# Shaping a minibinder against a PKD domain-containing protein

The starting design is a 63-residue minibinder with no reliably predicted position on its target, a PKD domain-containing protein from unclassified Acidobacteriota. All structures and binding effects here are model predictions, and experiments might show something different.

Target sequence: MVPTPTWTPTPTPTPTRTATPSILTASFAVSSAAPYVGGAVQFTDTSAGVPRSWQWTFGDGASSTDRNPTHAYALRGAYTVTLRVGNATTTSQAIRTITVGARARRHLRRR

Starting binder: QEYRFGKATYRSAYAVMRRTARELGLDVDMTQARRQDGNLYFDLHLRDGRRVRFIFPVSPNDQ

Folding the sequences together gives this model.
């Protein structure tokens, strides 16, 4: 048996449900994490804490202040997408990677 | 699961968080960052549905 490590992560206690205001916490959904070049991706704000502002960067140099933008990538690659949300007192960020593939070829089958 | 670290800036904490997540083999889908009560929290949502939290104390004076 391997001995216990020299440090042990602190377990997260089970939360008690209460009617407490949410902390501003950025979050978002994507319609595809693996789109093809030129394929539009819907980015949807799912943040908690009643954001008042949205700033997206899509990793290809483009940005948006829309709450729920669509965006298409011109080149294949891995892109880091960031949503920053803000209110009067604080900000929060959510970060994900989108992997864009070459143009889809619907009918390519192996014989 | 929570991991607690020493005092850091956002940039240094982000770098440590990224390195530590890689060393632990975590397959991260989304990272959420927020500040609360003198701490910087990173909540890592893994592709298998698990959540991992990294906590760094930060200076309250952000000059």
């Amino acid at each position: 048996m391997v001995p216990t490590p020299t440090w042990t992560p602190t377990p997260t206690p089970t939360p008690t449900r209460t009617a407490t205001p949410s902390i501003l916490t950025a979050s978002f959904a994507v319609s595809s994490a693996a789109p093809y070049v030129g394929g539009a991706v819907q980015f949807t704000d799912t943040s908690a804490g009643v954001p008042r502002s949205w700033q997206w960067t899509f990793g290809d140099g483009a940005s948006s202040t829309d709450r729920n933008p669509t965006h298409a990538y011109a080149l294949r690659g891995a892109y880091t997408v960031t949503l920053r949300v803000g209110n009067a007192t604080t900000t929060s960020q959510a970060i994900r990677t989108i992997t864009v593939g070459a143009r889809a070829r619907r009918h390519l089958r192996r014989r | 699961q929570e991991y607690r670290f020493g005092k850091a800036t956002y940039r240094s904490a982000y770098a440590v968080m990224r390195r530590t997540a890689r060393e632990l083999g975590l397959d991260v889908d989304m990272t959420q960052a927020r500040r609360q009560d003198g701490n910087l929290y990173f909540d890592l949502h893994l592709r298998d549905g698990r959540r991992v939290r990294f906590i760094f104390p930060v200076s309250p004076n952000d000059q």

Each variant is built on the best design so far, called the current lead, and compared with it. Mutations always refer to binder residues.

## Along the binder's second strand

The first mutation is A33->Y, and the predicted call is much better binding. The binder now takes a defined position. Its Y33 pairs backbone to backbone with target Q93, rests against that residue, and makes a backbone hydrogen bond to target S92. Tyrosine suits β-strands and offers more surface than alanine, which may help settle this pairing. The variant becomes the current lead.

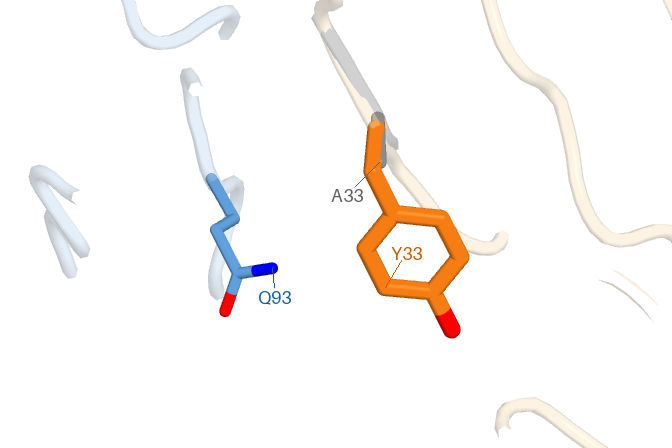
A33->Y beside target Q93, with the old side chain in gray, the new one in orange and target residues in blue. Here and below, any dashes link polar atoms that lie close in one sampled model; a bond that most other predictions lack is treated as absent in the text.

A quick pass on M30->N suggests a large loss of predicted binding. In the lead, M30 lies against target S27, A94 and R96; with asparagine, the binder can no longer be placed reliably. A short polar side chain is probably a poor substitute for methionine's flexible, nonpolar reach. M30 stays.

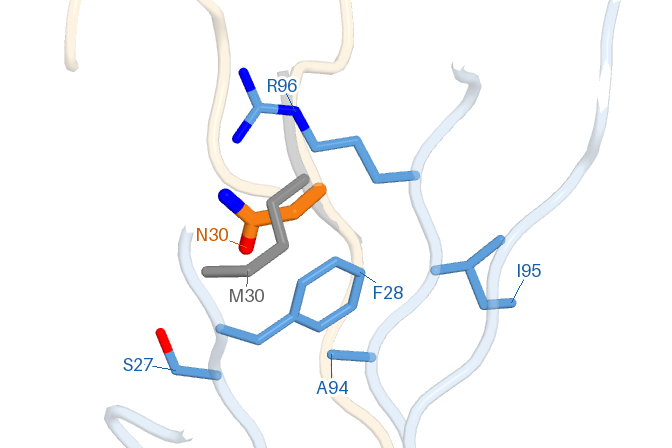
M30->N with target S27, F28, A94, I95 and R96.

Should Y14->N and Y33->K be made together, recognition of the target is expected to deteriorate sharply. Y14, on the binder's first helix, normally leans on target I95, while Y33 covers target Q93. With both rings gone, the docking becomes uncertain. The loss cannot be divided between the two mutations, and neither is kept.

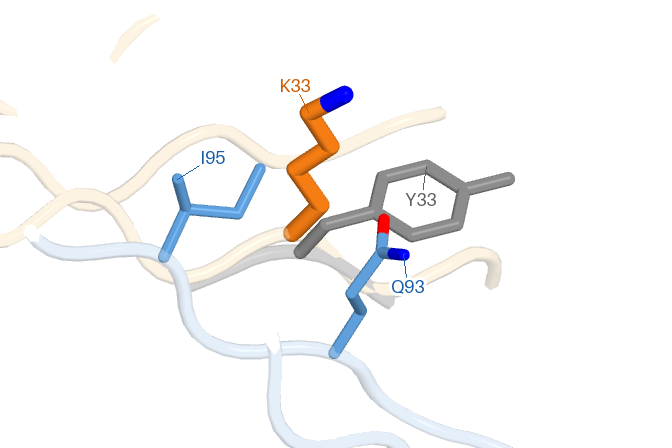
Y33->K with target Q93 and I95.

For Q36->N, the predicted call is no real difference. Q36 rests on I23 in a target loop, and the shorter asparagine only grazes it. This contact therefore seems to contribute little. The lead keeps Q36.

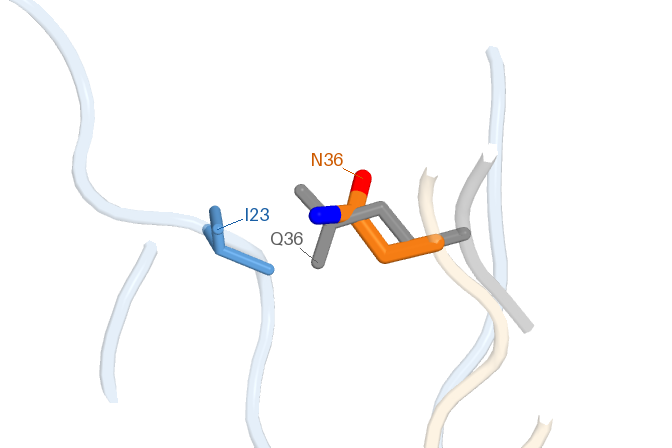
Q36->N with target I23.

In the model, Q32->K seems to hurt binding badly. Q32 lies against target T25 and hydrogen-bonds to the backbone of target A26, whereas the lysine variant finds no dependable position. Glutamine's neutral amide can both donate and accept hydrogen bonds. Lysine only donates and brings a charge, which may not suit a spot so close to the target's backbone. Q32 stays.

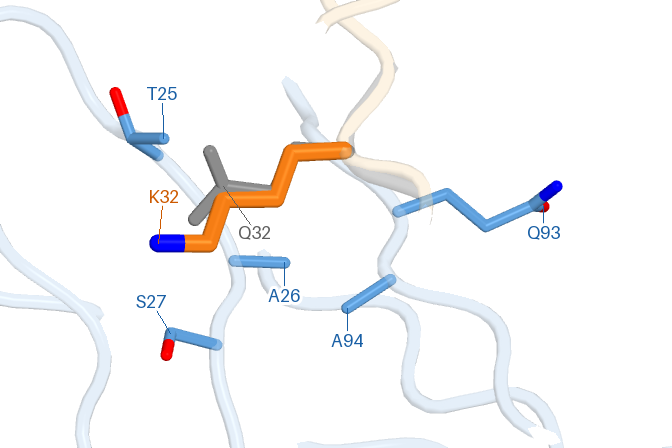
Q32->K, with the variant laid onto the earlier design's pose, beside target T25, A26, S27, Q93 and A94.

## The strand's flanks and the first helix

With D29->N and R34->Q, recognition is predicted to deteriorate greatly. D29 forms a salt bridge with target R96, which N29 replaces with neutral hydrogen bonds. R34 only brushes target I23, L24, T25, T91 and S92, while Q34 hydrogen-bonds to the L24 backbone and to T25, and presses against T25.

Elsewhere, binder Q32 stops resting on T25, and binder Q36 on I23. The new hydrogen bonds apparently fail to repay what is lost, though neither mutation can be blamed alone. Both are dropped.

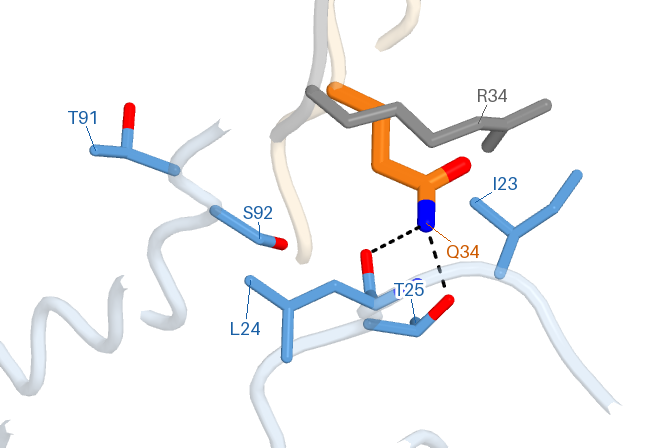
R34->Q with target I23, L24, T25, T91 and S92.

Y10->K draws a predicted call of worse binding. Y10, on the first helix, hydrogen-bonds to target Q93. Lysine keeps such a bond but puts a positive charge near target R84. Repulsion, the loss of the rigid ring, or both could explain the decline. Y10 stays.

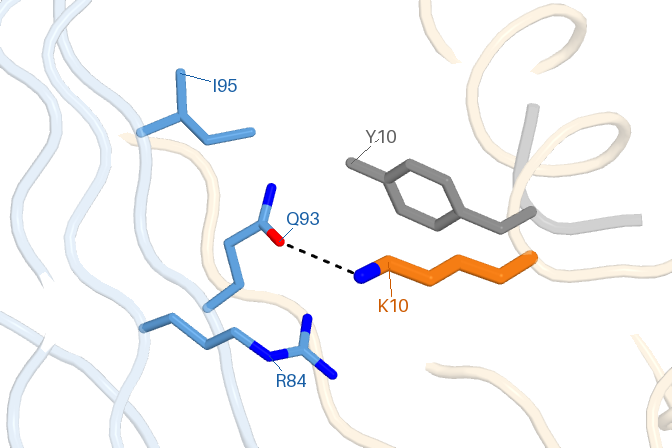
Y10->K with target R84, Q93 and I95.

A quick pass on R34->N points to much weaker predicted binding. Asparagine trades arginine's glancing contacts for a hydrogen bond to target S92, and the binder shifts on the target. The new bond may come at the expense of a better overall fit, though the contacts do not show why arginine matters so much. R34 stays.

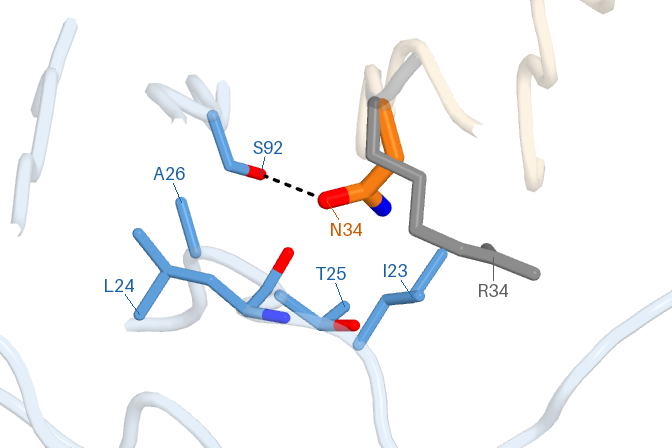
R34->N, with the old binder laid onto the new pose, beside target I23, L24, T25, A26 and S92.

Should Y14->I and R34->L be combined, recognition is expected to fall steeply. I14 loses tyrosine's contact with target I95 and makes no lasting replacement, while L34 merely skims target I23, L24 and T25. Binder Y33 now lies against I95, but binder Y10 loses its hydrogen bond to Q93. Weaker support from the helix is plausible, although position 34 may contribute too. The lead is unchanged.

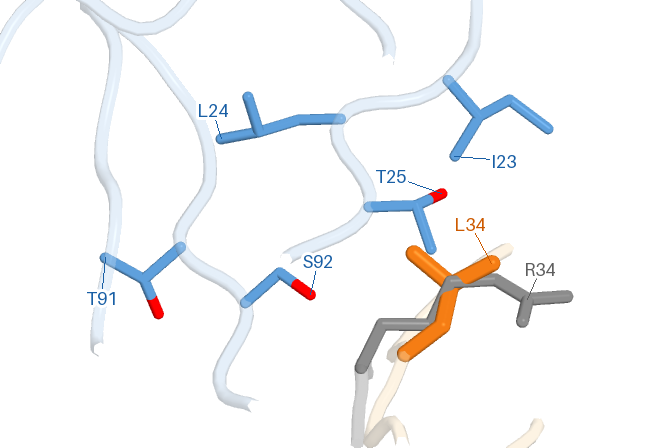
R34->L with target I23, L24, T25, T91 and S92.

For Y10->Q with R34->M, the predicted call is worse. Q10 makes only faint contact with target Q93, where tyrosine made a hydrogen bond. M34 settles against target T25 more firmly than arginine did, yet the pair still falls short. Glutamine adds no positive charge, so repulsion from target R84 cannot explain this decline. Neither mutation is kept.

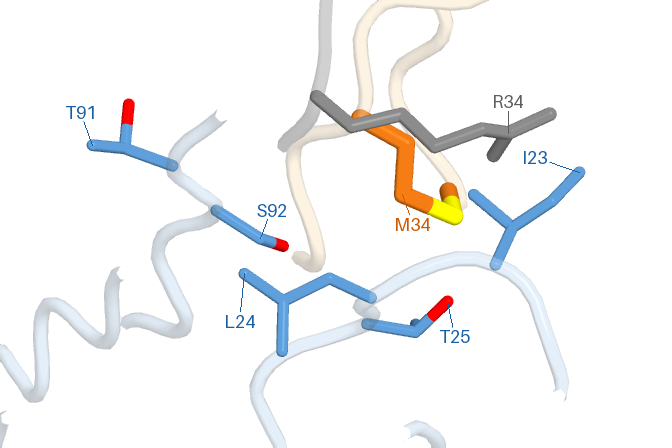
R34->M with target I23, L24, T25, T91 and S92.

## The middle of the strand and the C-terminal loop

Together, T31->I and N61->D seem to help binding in the model. Position 31 pairs backbone to backbone with target I95 both before and after, and position 61, in a binder loop, has no persistent target contact in either form. The contacts thus leave the gain unexplained. Isoleucine might suit the nonpolar I95, or aspartate the target's overall positive charge, but neither idea is tested separately. Both mutations enter the current lead.

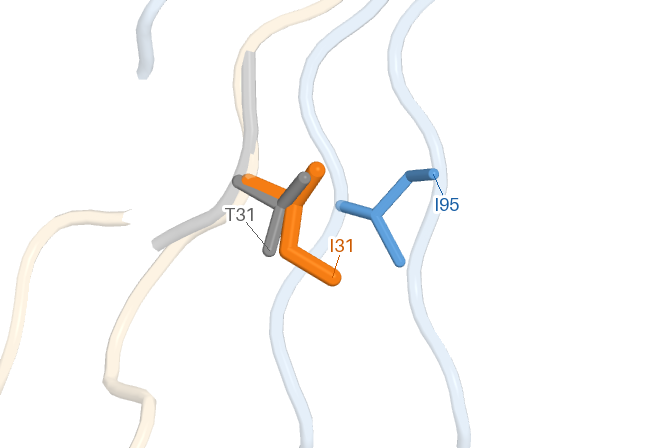
T31->I with target I95.

Should M30->P be made, recognition is predicted to deteriorate severely. Methionine's contacts with target S27, A94 and R96 give way to an uncertain docking. Proline lacks a backbone NH and tends to disrupt strands, so it probably disturbs the pairing next door as well as removing methionine's reach. M30 stays.

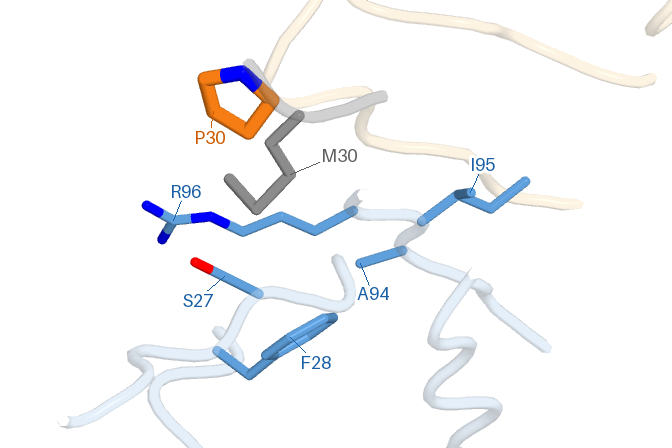
M30->P with target S27, F28, A94, I95 and R96.

For Y33->V with the reversion D61->N, the predicted call is worse. V33 preserves the backbone pairing with target Q93 but loses tyrosine's packing there and the hydrogen bond to target S92. Binder Q32 also stops resting on target T25, while position 61 still has no lasting contact. Valine favors strands, so strand preference alone may not be enough at position 33, though the reversion could share the blame. The lead keeps Y33 and D61.

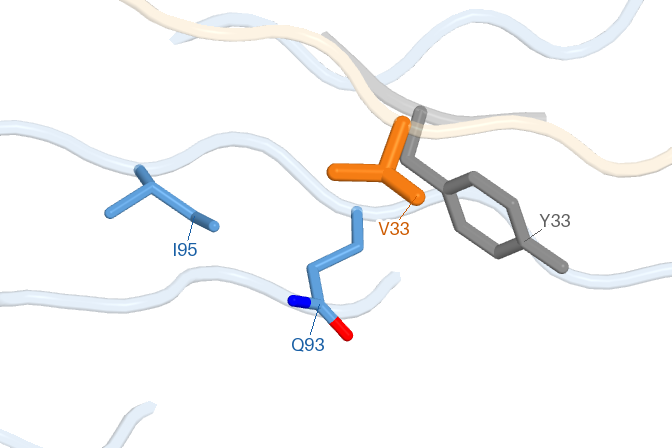
Y33->V with target Q93 and I95.

## The strand positions facing target R96

A quick pass on D29->S with M30->W indicates a large drop in predicted binding. S29 gives up the salt bridge and only grazes target R96 and T97. W30 lies against the same target residues as methionine: S27, A94 and R96. The missing charge pair is the more visible change, but this variant cannot separate it from tryptophan's bulk. Both mutations are dropped.

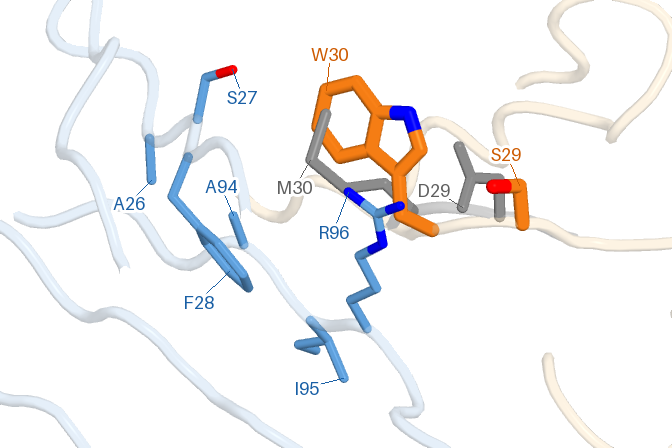
M30->W and D29->S with target A26, S27, F28, A94, I95 and R96.

With I31->W and Q32->T, recognition is expected to deteriorate drastically. In the lead, I31 pairs with target I95, and Q32 reaches target T25 and the A26 backbone. The variant has no trustworthy placement. Tryptophan may crowd the paired strands, or threonine may be too short to do glutamine's job. Neither is carried forward.

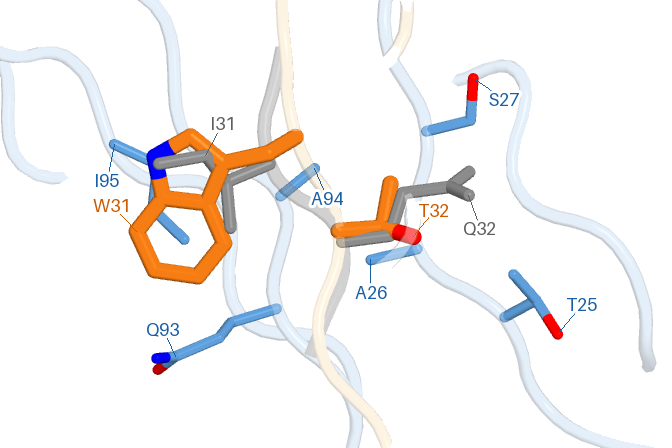
Q32->T and I31->W with target T25, A26, S27, Q93, A94 and I95.

For D29->S alone, the predicted call is much worse. A backbone hydrogen bond to target R96 takes the place of the salt bridge. Serine is therefore enough to cause a large loss, and the earlier pairing with W30 says little about tryptophan itself. Together with the N29 variant, this suggests that neutral hydrogen bonds cannot replace a negative charge here. D29 stays.

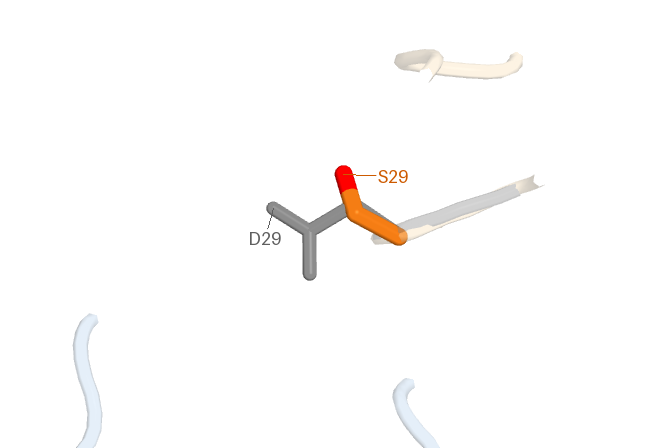
D29->S, with the old binder laid onto the new pose and no target residue close enough to be drawn.

## The resulting complex

The best design overall carries A33->Y, T31->I and N61->D. It is predicted to bind far better than the starting design, and its interface is modelled with confidence.

Final binder: QEYRFGKATYRSAYAVMRRTARELGLDVDMIQYRRQDGNLYFDLHLRDGRRVRFIFPVSPDDQ

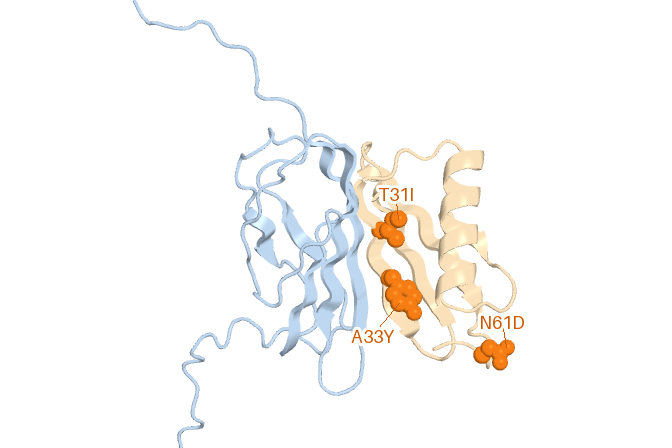
The whole final complex, with the target in pale blue, the binder in pale orange and side chains that differ from the start as orange spheres.

## What this target wants

The predictions favor a binder strand that pairs with the target's strand at Q93 and I95, through binder positions 33 and 31. Position 33 does best with tyrosine, whose ring covers Q93. Isoleucine at 31 and aspartate at 61 are favored as a pair, with their separate contributions unknown.

Around this pairing, the model prefers a negative charge at binder position 29 for target R96, a flexible nonpolar side chain at 30 against target S27, A94 and R96, and a long neutral amide at 32 reaching target T25 and A26. From the helix, binder Y10 hydrogen-bonds to target Q93 and binder Y14 rests on target I95, although Y14 is only ever changed alongside another residue. Binder R34 is worth keeping despite its light contacts, while position 36 accepts either glutamine or asparagine.

The predictions argue against neutralizing position 29, placing asparagine or proline at 30, and introducing lysine at 32 or at 10, near target R84. They also caution against chasing a new hydrogen bond at 34 when it disturbs how the rest of the binder sits.